# Shaping a minibinder for a DUF559 protein

The binder covers a surface of arginine-bearing helices and loops, beside strands that display histidine, proline, leucine and aromatic rings. This surface belongs to the target, a DUF559 domain-containing protein from Caulobacteraceae. All structures and outcomes here are computed predictions, not measurements.

Target: MENTSDTVRNRAKRLRRTMGLSERRLWRLLRANQLDGLHFRRQHPLGPFFLDFYCHAARLVVEVDGGAHSIPGRSEQDRKRDQWLDERGVSTLRLPDHLVENDINGALFEIRRAITTRLGTTEQP

Starting 80-residue binder: QDYYSEFYDEQARRIVIAYDEIEDHFDRRFEELEDEEEILELEEELDEFLDLAREGYIQALNMDEETAEAYLRRLRRYLQ

Modelled complex:
């Protein structure tokens, strides 16, 4: 029954919209170089992965750790992904969803701190 | 340029270049808007574009040139 597959897909879309509110709020503050003139890309493909927010200038990925945290096997997948990125000079900053939702300025502070560390201590090849 | 060659094979690179061009276009459109309703509509359009771009990128990883070309044509319509 084709409608069953489409119904599940449609339900997932609605769930993502609801659970993506924190990511949407953060993107409104990152887009169009609003954060210190830095360019962030949303849902950016790199290798086999899609990165929530990627700043190439700092080689930094910002991930919002959503409400579906602690899915079995998720920590190992994240570790492998982070290692793959680290081997290519890309660092990952994971922000809890509740930080973004409840203290957006704290989230921005963590992002700025990560950027400063990357740009202030990263040697170029 | 060097960024694209560093991380992407030929067909995937073409998708990512198009993604970056279109994302820049969205940035300019967002800068022109102040009305919340218009901003929300544009954010939904961006989400639709990102879904299409993700689909095209996954297909490009399979090195299917004709399929990648079809996605590039669809993606570039967002520049219009």
């Amino acid at each position: 029954m084709e409608n069953t597959s489409d119904t599940v897909r449609n339900r997932a879309k609605r769930l993502r919209r609801t659970m993506g509110l924190s990511e949407r709020r953060l993107w409104r503050l990152l887009r169009a170089n609003q954060l210190d003139g830095l360019h962030f890309r949303r849902q950016h493909p790199l290798g086999p992965f899609f990165l929530d927010f990627y700043c190439h200038a700092a080689r930094l990925v910002v991930e919002v750790d959503g409400g579906a945290h602690s899915i079995p096997g998720r920590s190992e997948q994240d570790r492998k992904r982070d290692q793959w990125l680290d081997e290519r000079g890309v660092s990952t900053l994971r922000l809890p969803d509740h930080l973004v939702e409840n203290d957006i300025n704290g989230a921005l502070f963590e992002i700025r701190r990560a950027i400063t560390t990357r740009l202030g201590t990263t040697e170029q090849p | 340029q060097d960024y694209y060659s560093e991380f992407y094979d030929e067909q995937a690179r073409r998708i990512v270049i198009a993604y970056d061009e279109i994302e820049d276009h969205f940035d300019r459109r967002f800068e022109e808007l102040e009305d919340e309703e218009e901003i929300l509509e544009l954010e939904e359009e961006l989400d639709e574009f990102l879904d299409l771009a993700r689909e095209g990128y996954i297909q490009a990883l399979n090195m299917d040139e004709e399929t990648a070309e079809a996605y590039l044509r669809r993606l570039r319509r967002y520049l219009q």

Each heading names changes to the binder, made on the running best.

## Phenylalanine 30 to asparagine, glutamate 43 to aspartate, leucine 46 to aspartate

Problem: Phe30 and Leu46 rest against target Arg31 and Trp27 respectively, while Glu43 forms salt bridges with target Arg24, Arg28 and Arg31. Do these changes hurt or help?

Solution: They hurt predicted binding badly. No reliable pose emerges, and the blame cannot be divided among them.

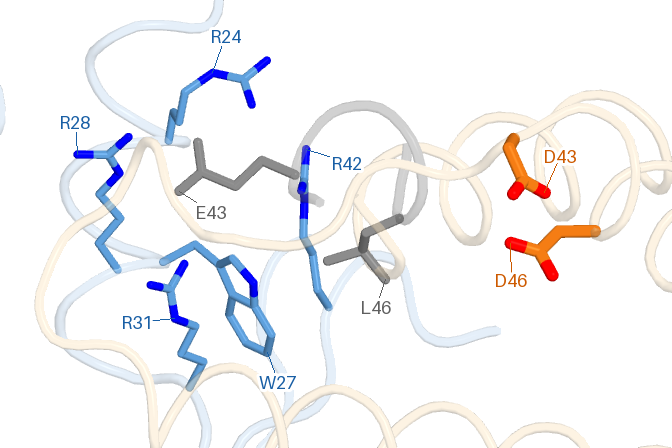
Glutamate 43 and leucine 46 to aspartate, overlaid on the earlier pose, with old side chains gray, new ones orange and target residues, including Trp27 and Arg28, blue. Throughout, dashed lines are the polar contacts of just the one model drawn; only those that persist from model to model count as bonds in the text.

## Alanine 18 to leucine, glutamate 23 to glutamine, alanine 70 to arginine

Problem: Glu23 hydrogen-bonds to target His39, and neither alanine has a lasting contact. Is this mutant a stronger partner?

Solution: Yes, it is predicted to be stronger and becomes the running best. Gln23 bonds to the target's Arg42 backbone, and binder Asp24 takes over target His39. This rearrangement may help, though Leu18 and Arg70 could contribute without steady contacts.

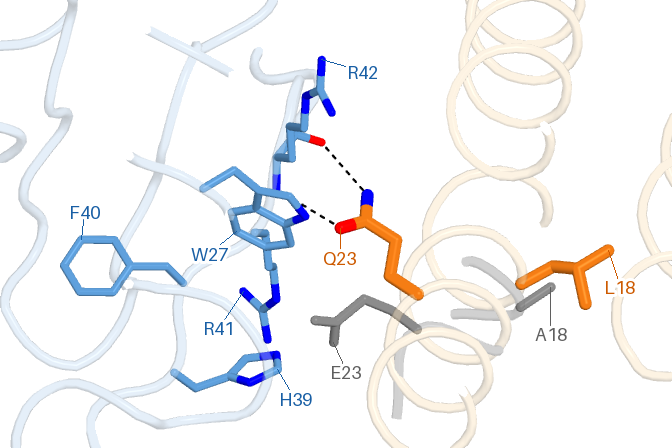
Glutamate 23 to glutamine and alanine 18 to leucine, with target His39, Arg41 and Arg42.

## Alanine 12 to valine, isoleucine 58 to valine

Problem: Ala12 sits off the interface, and Ile58 leans on target Phe50. What effect is expected?

Solution: Binding is expected to improve, and both changes carry forward. Val58 still meets target Phe50 and Val12 finds no partner, so the contacts leave the gain unexplained.

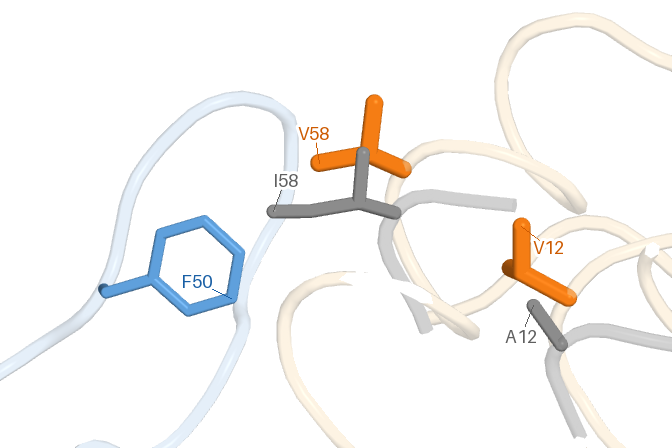
Isoleucine 58 and alanine 12 to valine, with target Phe50.

## Aspartate 27 to alanine

Problem: Asp27, in helix 2, lies against target Ala32 and hydrogen-bonds to its backbone. What follows from alanine?

Solution: Decline, predicted to be large. Ala27 only grazes that residue, and binder Glu36 loses its bridge to target Arg28. A methyl group cannot make the hydrogen bond that probably anchors this target loop.

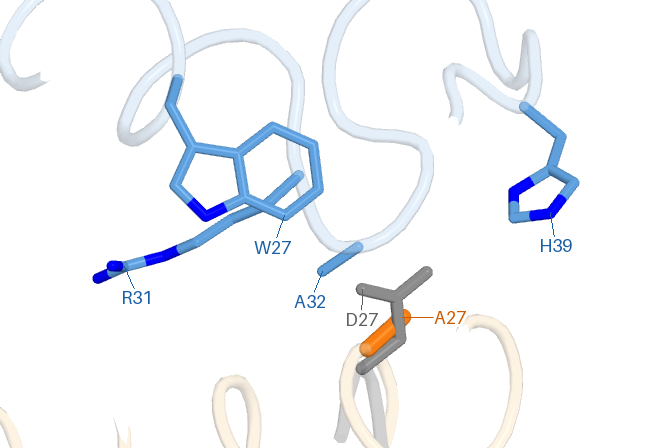
Aspartate 27 to alanine, with target Arg31 and Ala32.

## Glutamate 43 to leucine

Problem: In the running best, Glu43 of helix 3 pairs with target Arg28 and Arg31. What's the binding outcome of leucine?

Solution: A large predicted reduction. Leu43 merely brushes target Leu15 and Arg24, likely leaving the arginine cluster short of a balancing charge.

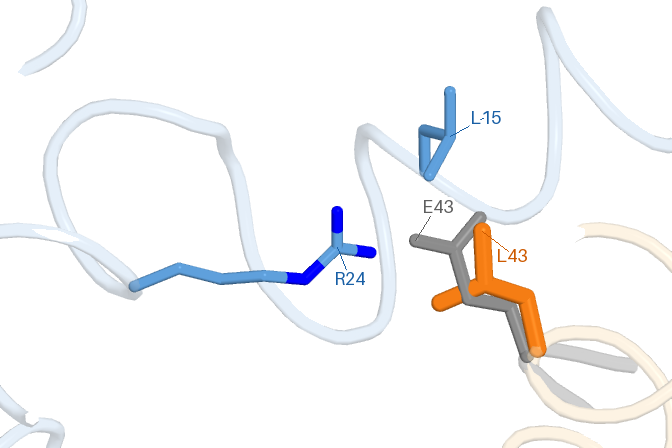
Glutamate 43 to leucine near target Leu15 and Arg24, with the old binder overlaid on the new pose.

## Glutamate 6 to leucine

Problem: Glu6, in helix 1, just reaches target Arg59. Does leucine hurt or help?

Solution: Neither, in the prediction, so the running best stays. Leu6 holds no steady contact, suggesting that this marginal interaction contributes little.

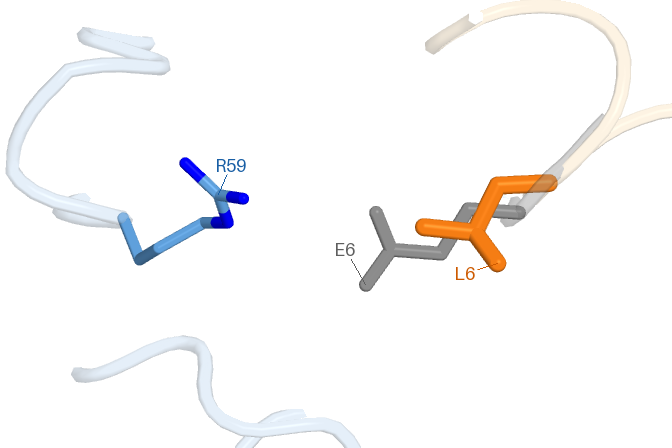
Glutamate 6 to leucine, with target Arg59.

## Tyrosine 8 to leucine, valine 16 to alanine, glutamate 31 to lysine

Problem: Loop residue Tyr8 covers target Pro45 and Leu46, hydrogen-bonding to His44 and the Pro45 backbone. Val16 skims target His44 and Pro45, and Glu31 meets target Ala32. Does the target gain a stronger partner?

Solution: No, a much weaker one is predicted. Leu8 loses tyrosine's contacts and the pose shifts, while Ala16 still skims target Pro45 and Lys31 keeps target Ala32. Losing Tyr8 is a plausible cause, though not an isolated one.

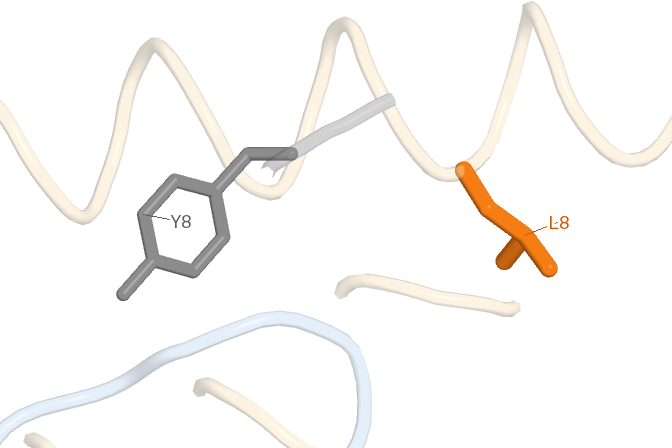
Tyrosine 8 to leucine, with the old binder overlaid on the new pose and no target residue near enough to draw.

## Glutamate 43 to aspartate, glutamate 44 to glutamine

Problem: Glu43 bridges target Arg28 and Arg31, and Glu44 grazes target Arg17. What is the expected effect?

Solution: Binding is expected to diminish sharply. Asp43 retains only target Arg31, and Gln44 has no stable partner. Aspartate, one carbon shorter, may lack the reach to span the arginines.

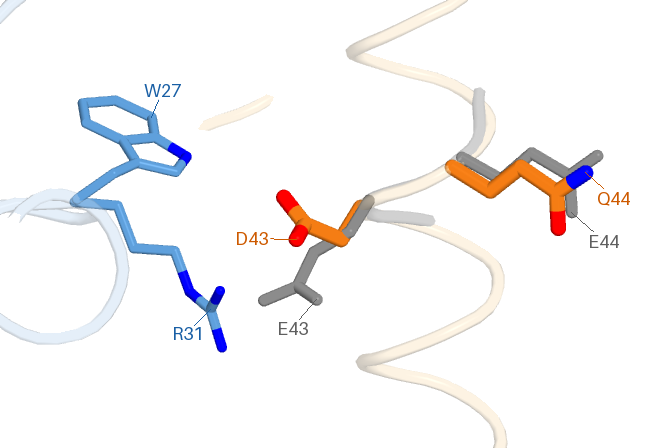
Glutamate 43 to aspartate and glutamate 44 to glutamine, with target Trp27 and Arg31 and the old binder overlaid on the new pose.

## Glutamate 43 to aspartate, arginine 54 to lysine

Problem: Glu43 holds the same arginines, while Arg54 lies on target Phe50. Which word describes this mutant's binding?

Solution: Decline, as modelled. Lys54 keeps target Phe50, but Asp43 forms no salt bridge, only brushing target Arg24 and Trp27. Both charges are preserved, which again hints that length matters.

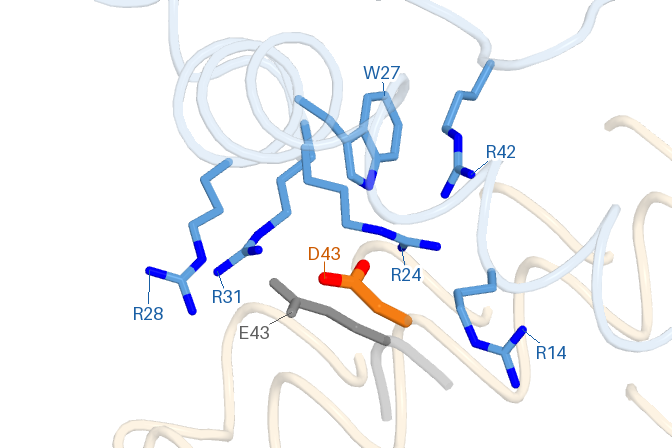
Glutamate 43 to aspartate, with target Arg24, Trp27, Arg28 and Arg31.

## Glutamate 37 to aspartate, glutamate 43 to arginine

Problem: Glu37 has no regular target contact, whereas Glu43 engages target Arg28 and Arg31. What happens to binding?

Solution: A steep predicted reduction. Asp37 stays unengaged, Arg43 presses against target Arg24, and the pose moves. Repulsion between like charges probably compounds the loss of the bridges.

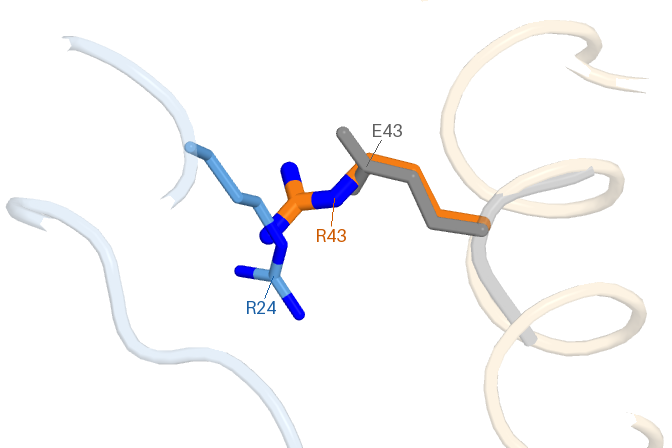
Glutamate 43 to arginine beside target Arg24, with the old binder overlaid on the new pose.

## Aspartate 20 to tyrosine

Problem: Asp20, in helix 2, forms a salt bridge with target Arg41. Does tyrosine help or hurt?

Solution: It hurts computed binding greatly. Tyr20 lies against target Arg41 and His44, but the binder shifts, and its Tyr3 and Phe7 lose contacts. The bulky neutral ring seems to cost both the charge pair and the neighbouring fit.

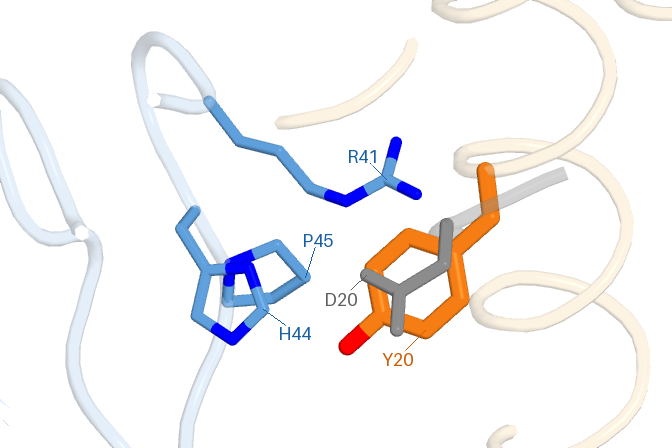
Aspartate 20 to tyrosine, with target Arg41, His44 and Pro45.

## Isoleucine 39 to threonine, glutamate 44 to lysine

Problem: Ile39 lightly touches target Arg28 and Arg31, as Glu44 does target Arg17. Is this a stronger partner than the running best?

Solution: No, it is modelled as weaker. Thr39 grazes only target Arg31, Lys44 has no lasting contact, and binder Glu36 loses its bridge to target Arg28. Added positive charge may suit this basic surface poorly, though threonine could share the blame.

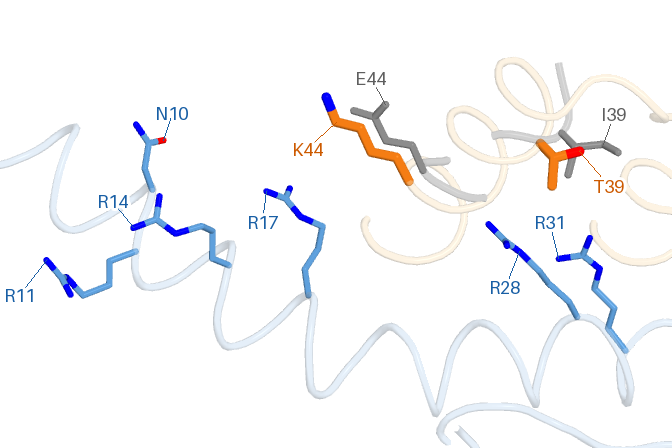
Glutamate 44 to lysine and isoleucine 39 to threonine, with target Arg17, Arg28 and Arg31.

## Phenylalanine 30 to leucine

Problem: Phe30, in helix 2, rests on target Arg31. What should we expect from leucine?

Solution: Binding is expected to fall substantially. Leu30 loses that contact, and binder Tyr19 loses its bonds to the target backbone. An aromatic face probably accommodates arginine in a way that a smaller, branched chain cannot.

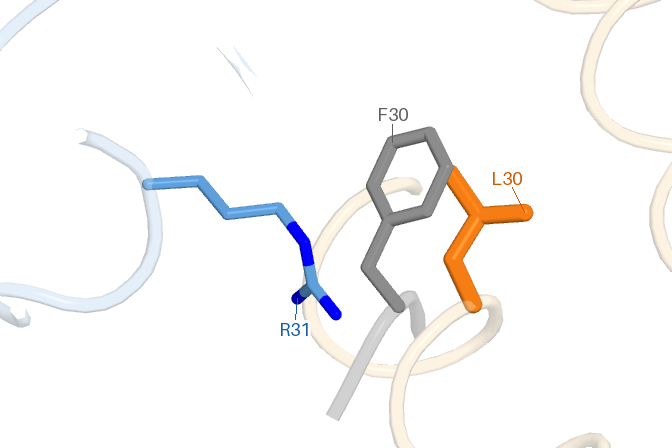
Phenylalanine 30 to leucine, with target Arg31.

## Phenylalanine 7 to tyrosine, glutamine 23 to glutamate, leucine 75 to methionine

Problem: Phe7 sits against target Leu46 and His56, Gln23 bonds to the target's Arg42 backbone, and Leu75 is off the interface. What results?

Solution: Decline, by prediction. Yet the old contacts persist, Tyr7 adds hydrogen bonds to target Arg59 and the Arg88 backbone, and Glu23 bridges to target Arg41. Met75 remains unengaged. These contacts do not explain the loss.

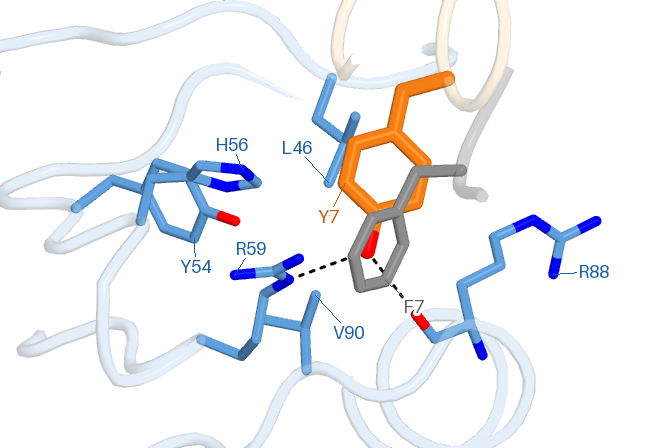
Phenylalanine 7 to tyrosine, with target Leu46, His56, Arg59 and Arg88.

## Alanine 53 to glycine

Problem: Ala53, in helix 3, has no steady contact with the target. What's the outcome of glycine?

Solution: A predicted improvement, which is kept. Gly53 has no partner either, but binder Val16 settles onto target Pro45. Removing the methyl group may let the helices adjust.

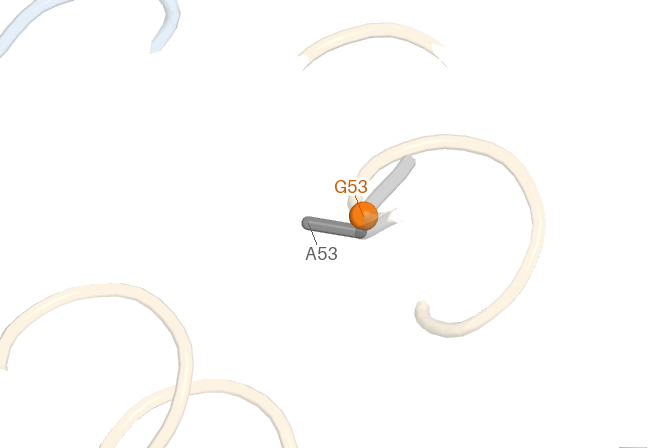
Alanine 53 to glycine, with no target residue near enough to draw.

## Tyrosine 8 to phenylalanine, glutamate 36 to aspartate

Problem: Tyr8 hydrogen-bonds to target His44 and the Pro45 backbone, and Glu36 pairs with target Arg28. Does trimming both hurt or help?

Solution: It hurts modelled binding. Phe8 still covers target Pro45 and Leu46 but lacks the hydrogen bonds, and Asp36 loses the salt bridge. Either loss could be responsible.

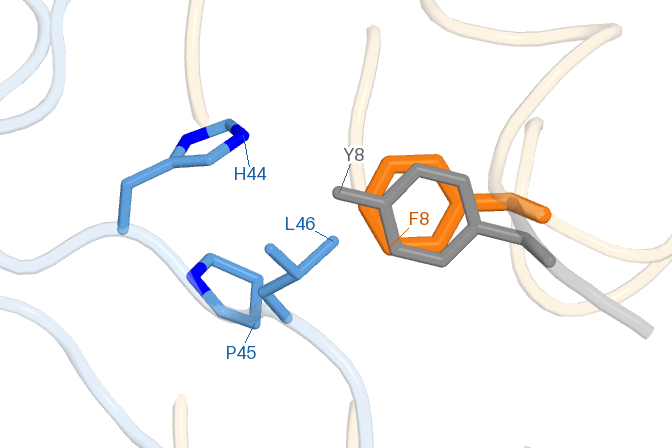
Tyrosine 8 to phenylalanine, with target His44, Pro45 and Leu46.

## What this target wants

The overall best carries Val12, Leu18, Gln23, Gly53, Val58 and Arg70. It has a confidently modelled interface and is predicted to bind far better than the start.

Final binder: QDYYSEFYDEQVRRIVILYDEIQDHFDRRFEELEDEEEILELEEELDEFLDLGREGYVQALNMDEETAERYLRRLRRYLQ

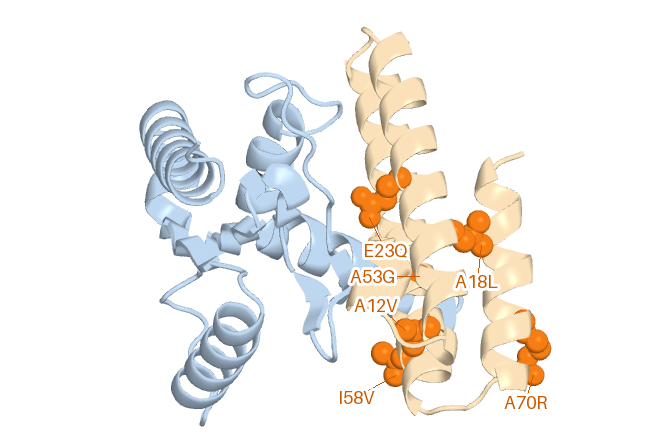
The final complex, with the target pale blue, the binder pale orange and changed side chains as orange spheres.

The predictions favor acidic binder residues facing the target's arginines: Asp20 at Arg41, and a full-length Glu43 among Arg24, Arg28 and Arg31, flanked by binder Glu36 and Asp47. They also favor hydrogen bonds to the target's backbone, from Asp27 and probably Tyr8, Tyr19 and Gln23.

Aromatic binder residues complete the modelled fit, with Phe30 on target Arg31, Phe7 and Tyr8 on target Leu46, and Tyr57 joining Val58 on target Phe50. The predictions argue against shortening, neutralizing or reversing Glu43, putting a bulky neutral ring at position 20, or removing Asp27's carboxylate or Phe30's ring.